Scientist: The starting design is an antibody Fv against a DUF3768 domain-containing protein from Sphingomonadales.

Target: MINFAELTPEQKAAYVEKVAGLNDQLRANINSPAPNIVVMTQGILAMVDSNPIIAVARQMELMFIVGNYANFSEDNNPHGERDFGDFEWRGVRCYWKIDYYDRQTEWGSPDPSDPGVTCRVLTILRADEY

Starting design: VH: QVQLQESGPGLVKPSETLSLTCTVSGFPSSSAKSHWVRQAPGKGLEWLGVISHYGSAEYNTPFTSRLTISVDTSKNQFSLKLSSVTAADTAVYYCARDHHRLIDHWGQGTLVTVSS VL: EIVLTQSPDFQSVTPKEKVTITCRASQSISLRLHWYQQKPDQSPKLLIKHASILDSGIPSRFSGSGSGTDFTLTINSLEAEDAATYYCQQSYSTKWTFGQGTKLEIK

How does it sit?

Colleague: The structures and outcomes here all come from computation, with nothing measured. Numbering is sequential along each chain; binder residues carry VH or VL, and unlabelled ones are the target's.

CDR-H1 lies along the target strand from Asp99 to Tyr101, while CDR-H2 meets Phe4, Tyr15 and Glu81. CDR-H3 reaches Asp83, Phe84 and Lys97. VL touches the loop around Asp75 and the terminal Tyr130.

Scientist: What does the first round, VH His99Asp + VL Ser93Gly, do?

Colleague: The histidine's backbone hydrogen-bonds to Tyr130, and the serine has no lasting contact. Predicted affinity rises sharply, making this the best design so far. VH Asp99 keeps that bond and forms a salt bridge with Lys97, despite the target's own Asp99 nearby. VL Gly93 bonds backbone to backbone with Glu74. Either substitution could account for the gain.

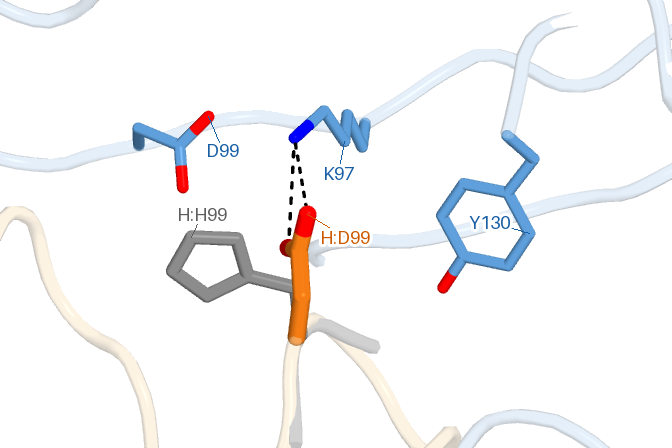
VH His99Asp, old side chain gray and new orange, with target Lys97, Asp99 and Tyr130 in blue. In every panel, a dashed line is a polar contact in that particular model; the description keeps to bonds found in a majority of the models.

Scientist: Building on that, what about VH Ser29Arg?

Colleague: The serine only grazes Gly108 at this stage. Predicted affinity is about the same, so serine stays. Arginine rests against Tyr101, apparently to little benefit.

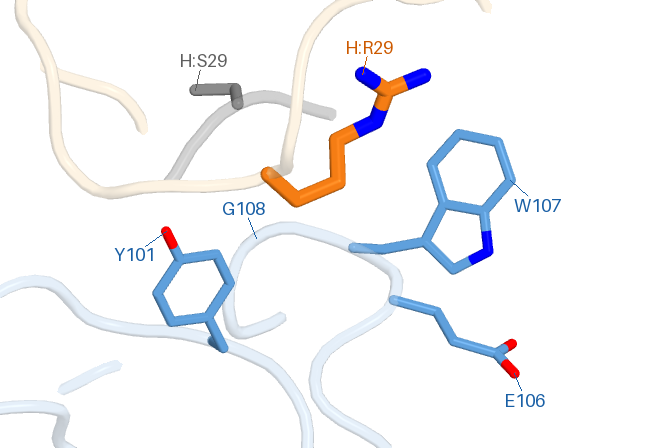
VH Ser29Arg with target Tyr101, Glu106, Trp107 and Gly108.

Scientist: And VL Tyr92Arg?

Colleague: The tyrosine lies against Glu74 and Asp75. Predicted binding hardly changes, and tyrosine is retained. Arginine touches the same acidic pair without forming a salt bridge, which may be why its charge adds nothing evident.

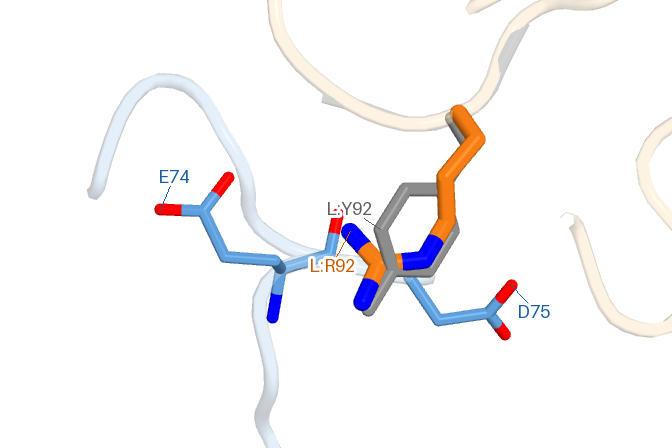
VL Tyr92Arg beside target Glu74 and Asp75.

Scientist: What happens with VL Trp96Phe?

Colleague: The tryptophan makes no consistent contact with the target. The variant is predicted to bind more tightly and is carried forward. Phenylalanine makes none either, so contacts don't explain the gain. A smaller ring might let the neighbouring loops settle differently.

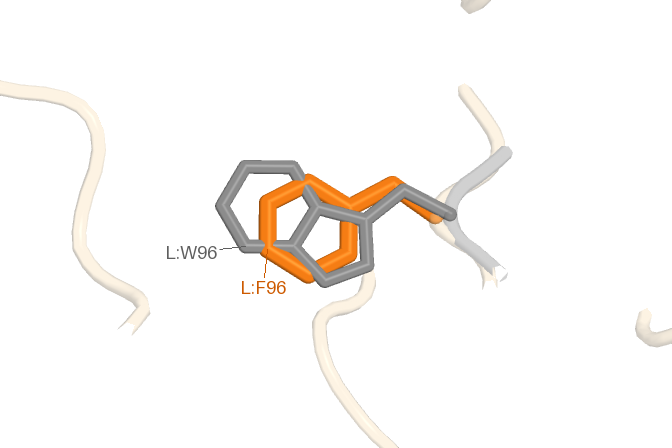
VL Trp96Phe, with no target residue near enough to draw.

Scientist: How does VH Pro28Thr + VH Ser30Thr fare?

Colleague: The proline brushes Tyr101, Trp107 and Gly108. The serine touches Gly108 and hydrogen-bonds to the backbones of Tyr100 and Ser109. Predicted affinity rises, and both substitutions join the best design so far.

VH Thr28 makes a backbone bond with Gly108, plausibly because it has the amide hydrogen that proline lacks. VH Thr30 keeps serine's bonds and, with an extra methyl group, fits against Tyr100 and Pro112. Nearby, VH Phe27 gains contact with Tyr101, and VH His53 with Phe4 and Tyr15. Neither threonine can be credited alone.

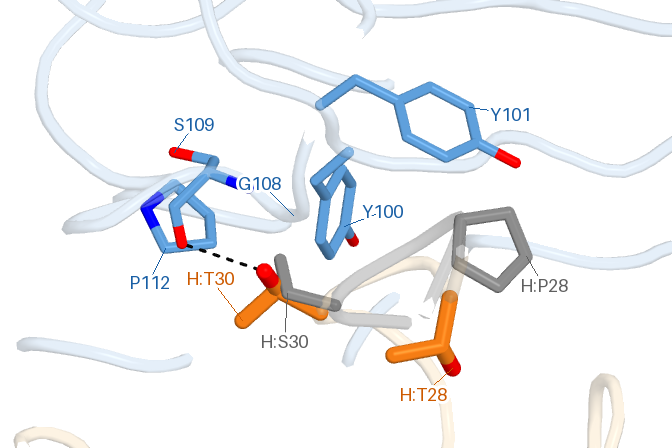
VH Pro28Thr + VH Ser30Thr with target Tyr100, Tyr101, Gly108, Ser109 and Pro112.

Scientist: What about VL Tyr92Glu?

Colleague: The tyrosine still sits against Glu74 and Asp75. This design is predicted to bind more weakly and is set aside. Glutamate puts a negative charge beside Asp75, and VL Ser30 and VL Arg32 both lose their hold on that residue. Repulsion is a likely cause, since tyrosine and arginine are both tolerated here.

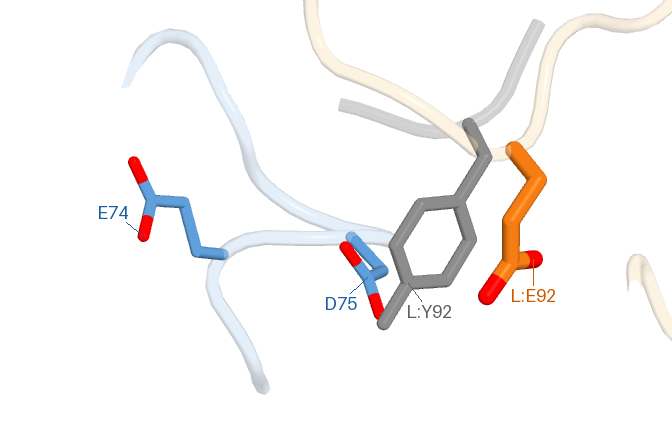
VL Tyr92Glu beside target Glu74 and Asp75.

Scientist: And VL Ser52Arg?

Colleague: The serine just reaches Arg93. Predicted affinity stays level, so the substitution isn't kept. The new arginine finds no stable partner, suggesting a position at the margin of the interface.

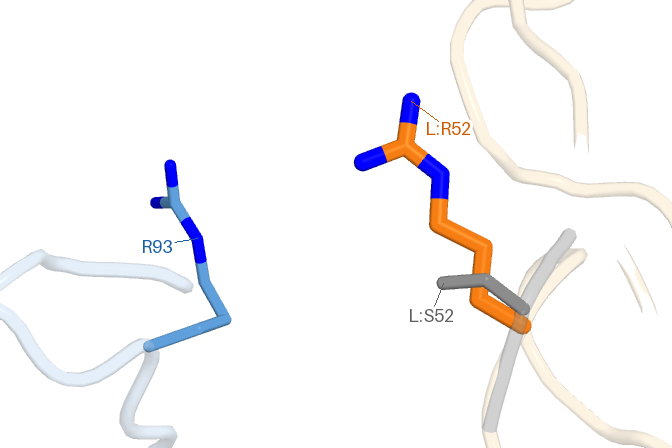
VL Ser52Arg with target Arg93.

Scientist: What does VH Tyr54Lys do?

Colleague: The tyrosine nestles against Phe4, Tyr15, Val16 and Glu81, and hydrogen-bonds to that glutamate. Predicted affinity falls steeply, so tyrosine stays. Lysine forms a salt bridge with Glu81 and still touches Phe4 and Tyr15, but loses Val16, while VH His53 lets go of Phe4 and Tyr15. A charge pair seems a poor exchange for a ring on this largely hydrophobic patch.

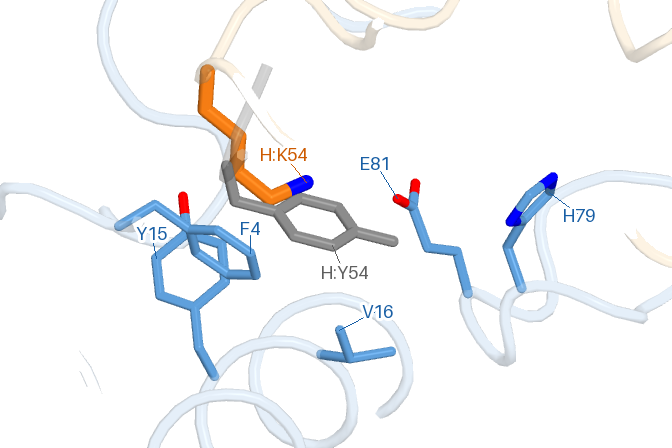
VH Tyr54Lys among target Phe4, Tyr15, Val16, His79 and Glu81.

Scientist: How about VL Ile53Val?

Colleague: The isoleucine contacts Arg93, Ala127 and Asp128. There is no appreciable change in predicted binding, and isoleucine remains. The shorter valine keeps Ala127 and Asp128, so the contact with Arg93 looks dispensable.

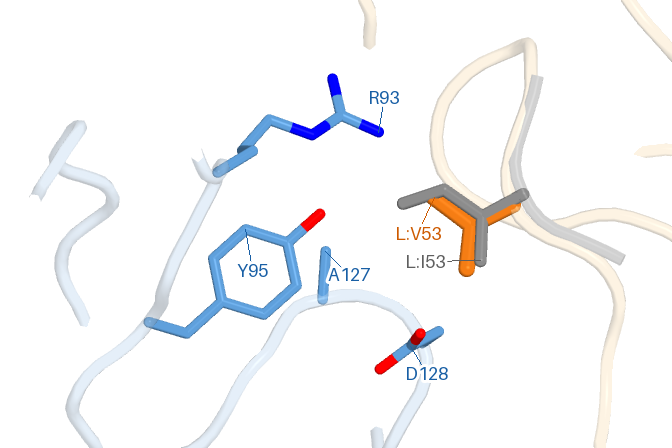
VL Ile53Val with target Arg93, Tyr95, Ala127 and Asp128.

Scientist: What comes of VH His100Gln + VL Ser30Arg?

Colleague: The histidine lies against Asp83, Phe84 and Lys97, hydrogen-bonding to Asp83 and the backbone of Ile98. The serine bonds to Asp75. The variant is predicted to bind far more weakly and is dropped. Its placement on the target is too uncertain to describe new contacts. Losing the histidine's fit could be responsible, but so could the bulky arginine.

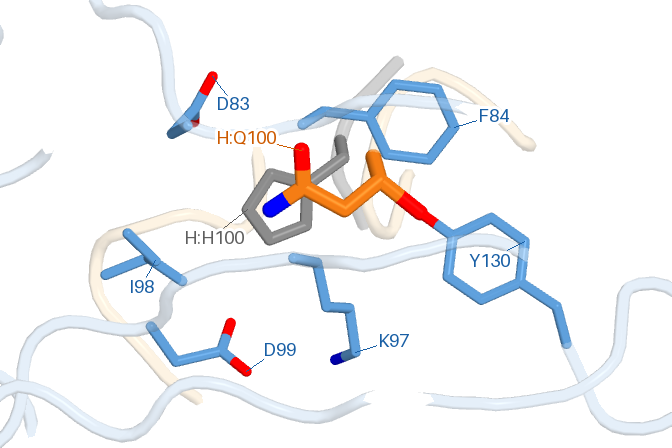
VH His100Gln with target Asp83, Phe84, Lys97, Ile98, Asp99 and Tyr130.

Scientist: And the round with VH Leu102Tyr + VL Lys49Tyr?

Colleague: Both original residues press against Tyr130, and the lysine, a framework residue, also bonds to its backbone. Predicted affinity falls a long way, so neither substitution is kept. VL Tyr49 preserves those contacts and adds a bond to the backbone of Ala127, but VH Tyr102 scarcely meets Tyr130. Farther off, VH Thr30 loses Ser109 and Pro112. Two large rings may crowd this spot and shift the binder.

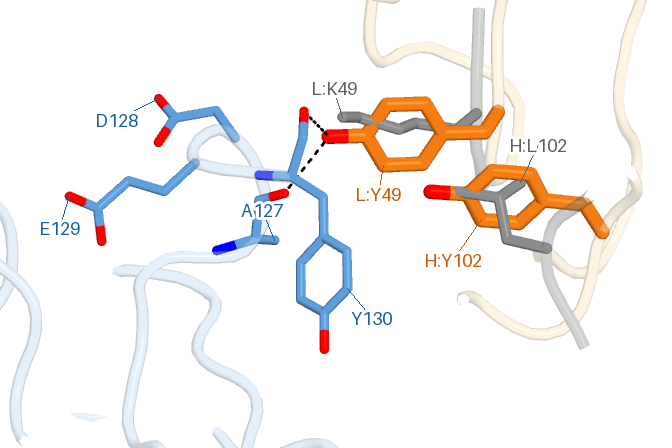
VH Leu102Tyr + VL Lys49Tyr with target Ala127, Asp128, Glu129 and Tyr130.

Scientist: What about VH Gly26Pro + VL Arg32Gly?

Colleague: The glycine skims Trp107, while the arginine makes salt bridges with Asp75 and Asp86. Much weaker binding is predicted, and the best design so far stands. VL Gly32 loses both bridges. VH Pro26 still only skims Trp107, but VH Phe27 comes away from Tyr101 and Glu106. Lost charge pairing and a disturbed CDR-H1 may both contribute.

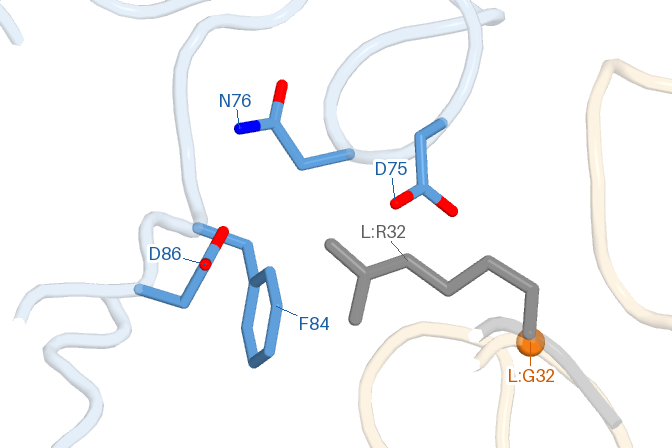
VL Arg32Gly with target Asp75, Asn76, Phe84 and Asp86.

Scientist: How does VH Tyr54His compare?

Colleague: The tyrosine, as before, covers Phe4, Tyr15 and Val16 and bonds to Glu81. Against the best design so far, predicted affinity falls, so tyrosine is kept. Histidine retains those contacts and adds His79, but VH Gly55 loses its backbone bond to Lys12, and other contacts shift. With lysine faring worse, the inference is that a ring helps and tyrosine's larger one fits better.

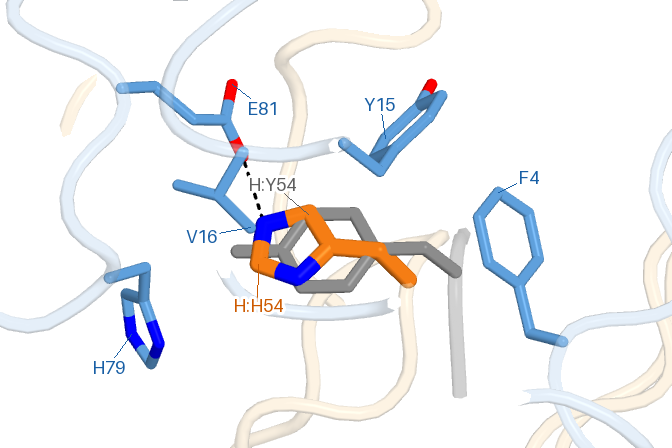
VH Tyr54His among target Phe4, Tyr15, Val16, His79 and Glu81.

Scientist: And VL Arg32Gly + VL Gly93Leu?

Colleague: The arginine pairs with Asp75 and Asp86, and the glycine lightly touches Glu74 and Pro78. This variant is predicted to bind more weakly and isn't carried forward. Neither new residue holds a contact, and VL Ser30, VL His50 and VL Thr94 lose interactions too. Both variants lacking the arginine do worse, which points to its salt bridges, though neither isolates it.

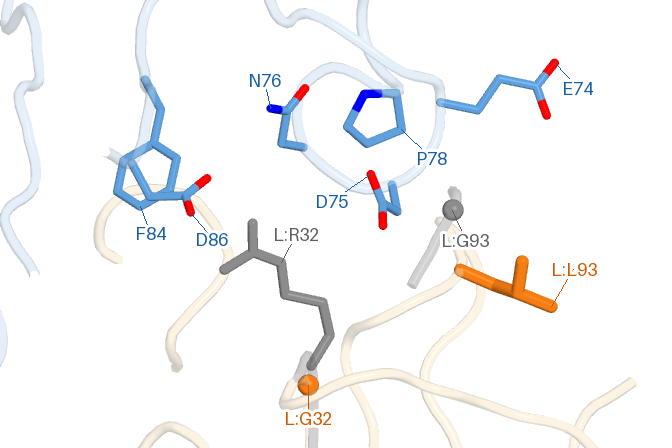
VL Arg32Gly + VL Gly93Leu with target Glu74, Asp75, Asn76, Pro78, Phe84 and Asp86.

Scientist: Which design ranks highest overall?

Colleague: The one with VH Pro28Thr + VH Ser30Thr + VH His99Asp + VL Ser93Gly + VL Trp96Phe. It is predicted to bind far more tightly than the start, with a confidently modelled interface.

Its sequence: VH: QVQLQESGPGLVKPSETLSLTCTVSGFTSTSAKSHWVRQAPGKGLEWLGVISHYGSAEYNTPFTSRLTISVDTSKNQFSLKLSSVTAADTAVYYCARDDHRLIDHWGQGTLVTVSS VL: EIVLTQSPDFQSVTPKEKVTITCRASQSISLRLHWYQQKPDQSPKLLIKHASILDSGIPSRFSGSGSGTDFTLTINSLEAEDAATYYCQQSYGTKFTFGQGTKLEIK

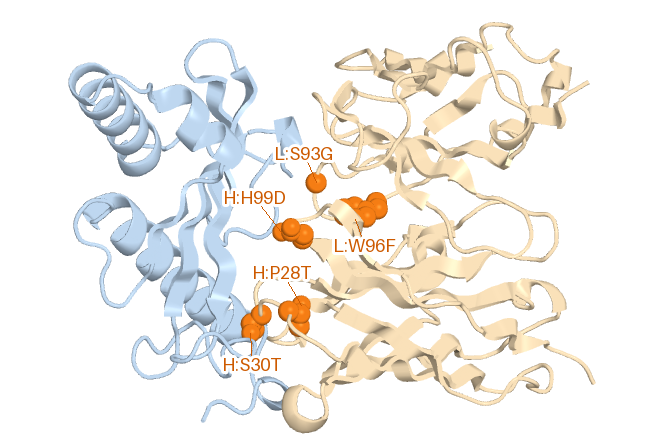
The whole final complex, target pale blue and binder pale orange, with side chains that differ from the start as orange spheres.

Scientist: So what does this target want from a binder?

Colleague: The predictions favor threonines at VH 28 and 30 beside Gly108 and Tyr100, and aspartate at VH 99 facing Lys97 together with glycine at VL 93. They prefer tyrosine at VH 54 on the hydrophobic patch, and phenylalanine over tryptophan at VL 96. Judging only from paired substitutions, they also favor keeping VH His100 against Asp83, VL Arg32 between Asp75 and Asp86, and VH Leu102 and VL Lys49 around Tyr130.

Arginine at VH 29, VL 52 or VL 92 offers no predicted gain. The predictions argue against a negative charge beside Asp75, lysine or histidine at VH 54, and a pair of bulky rings around Tyr130.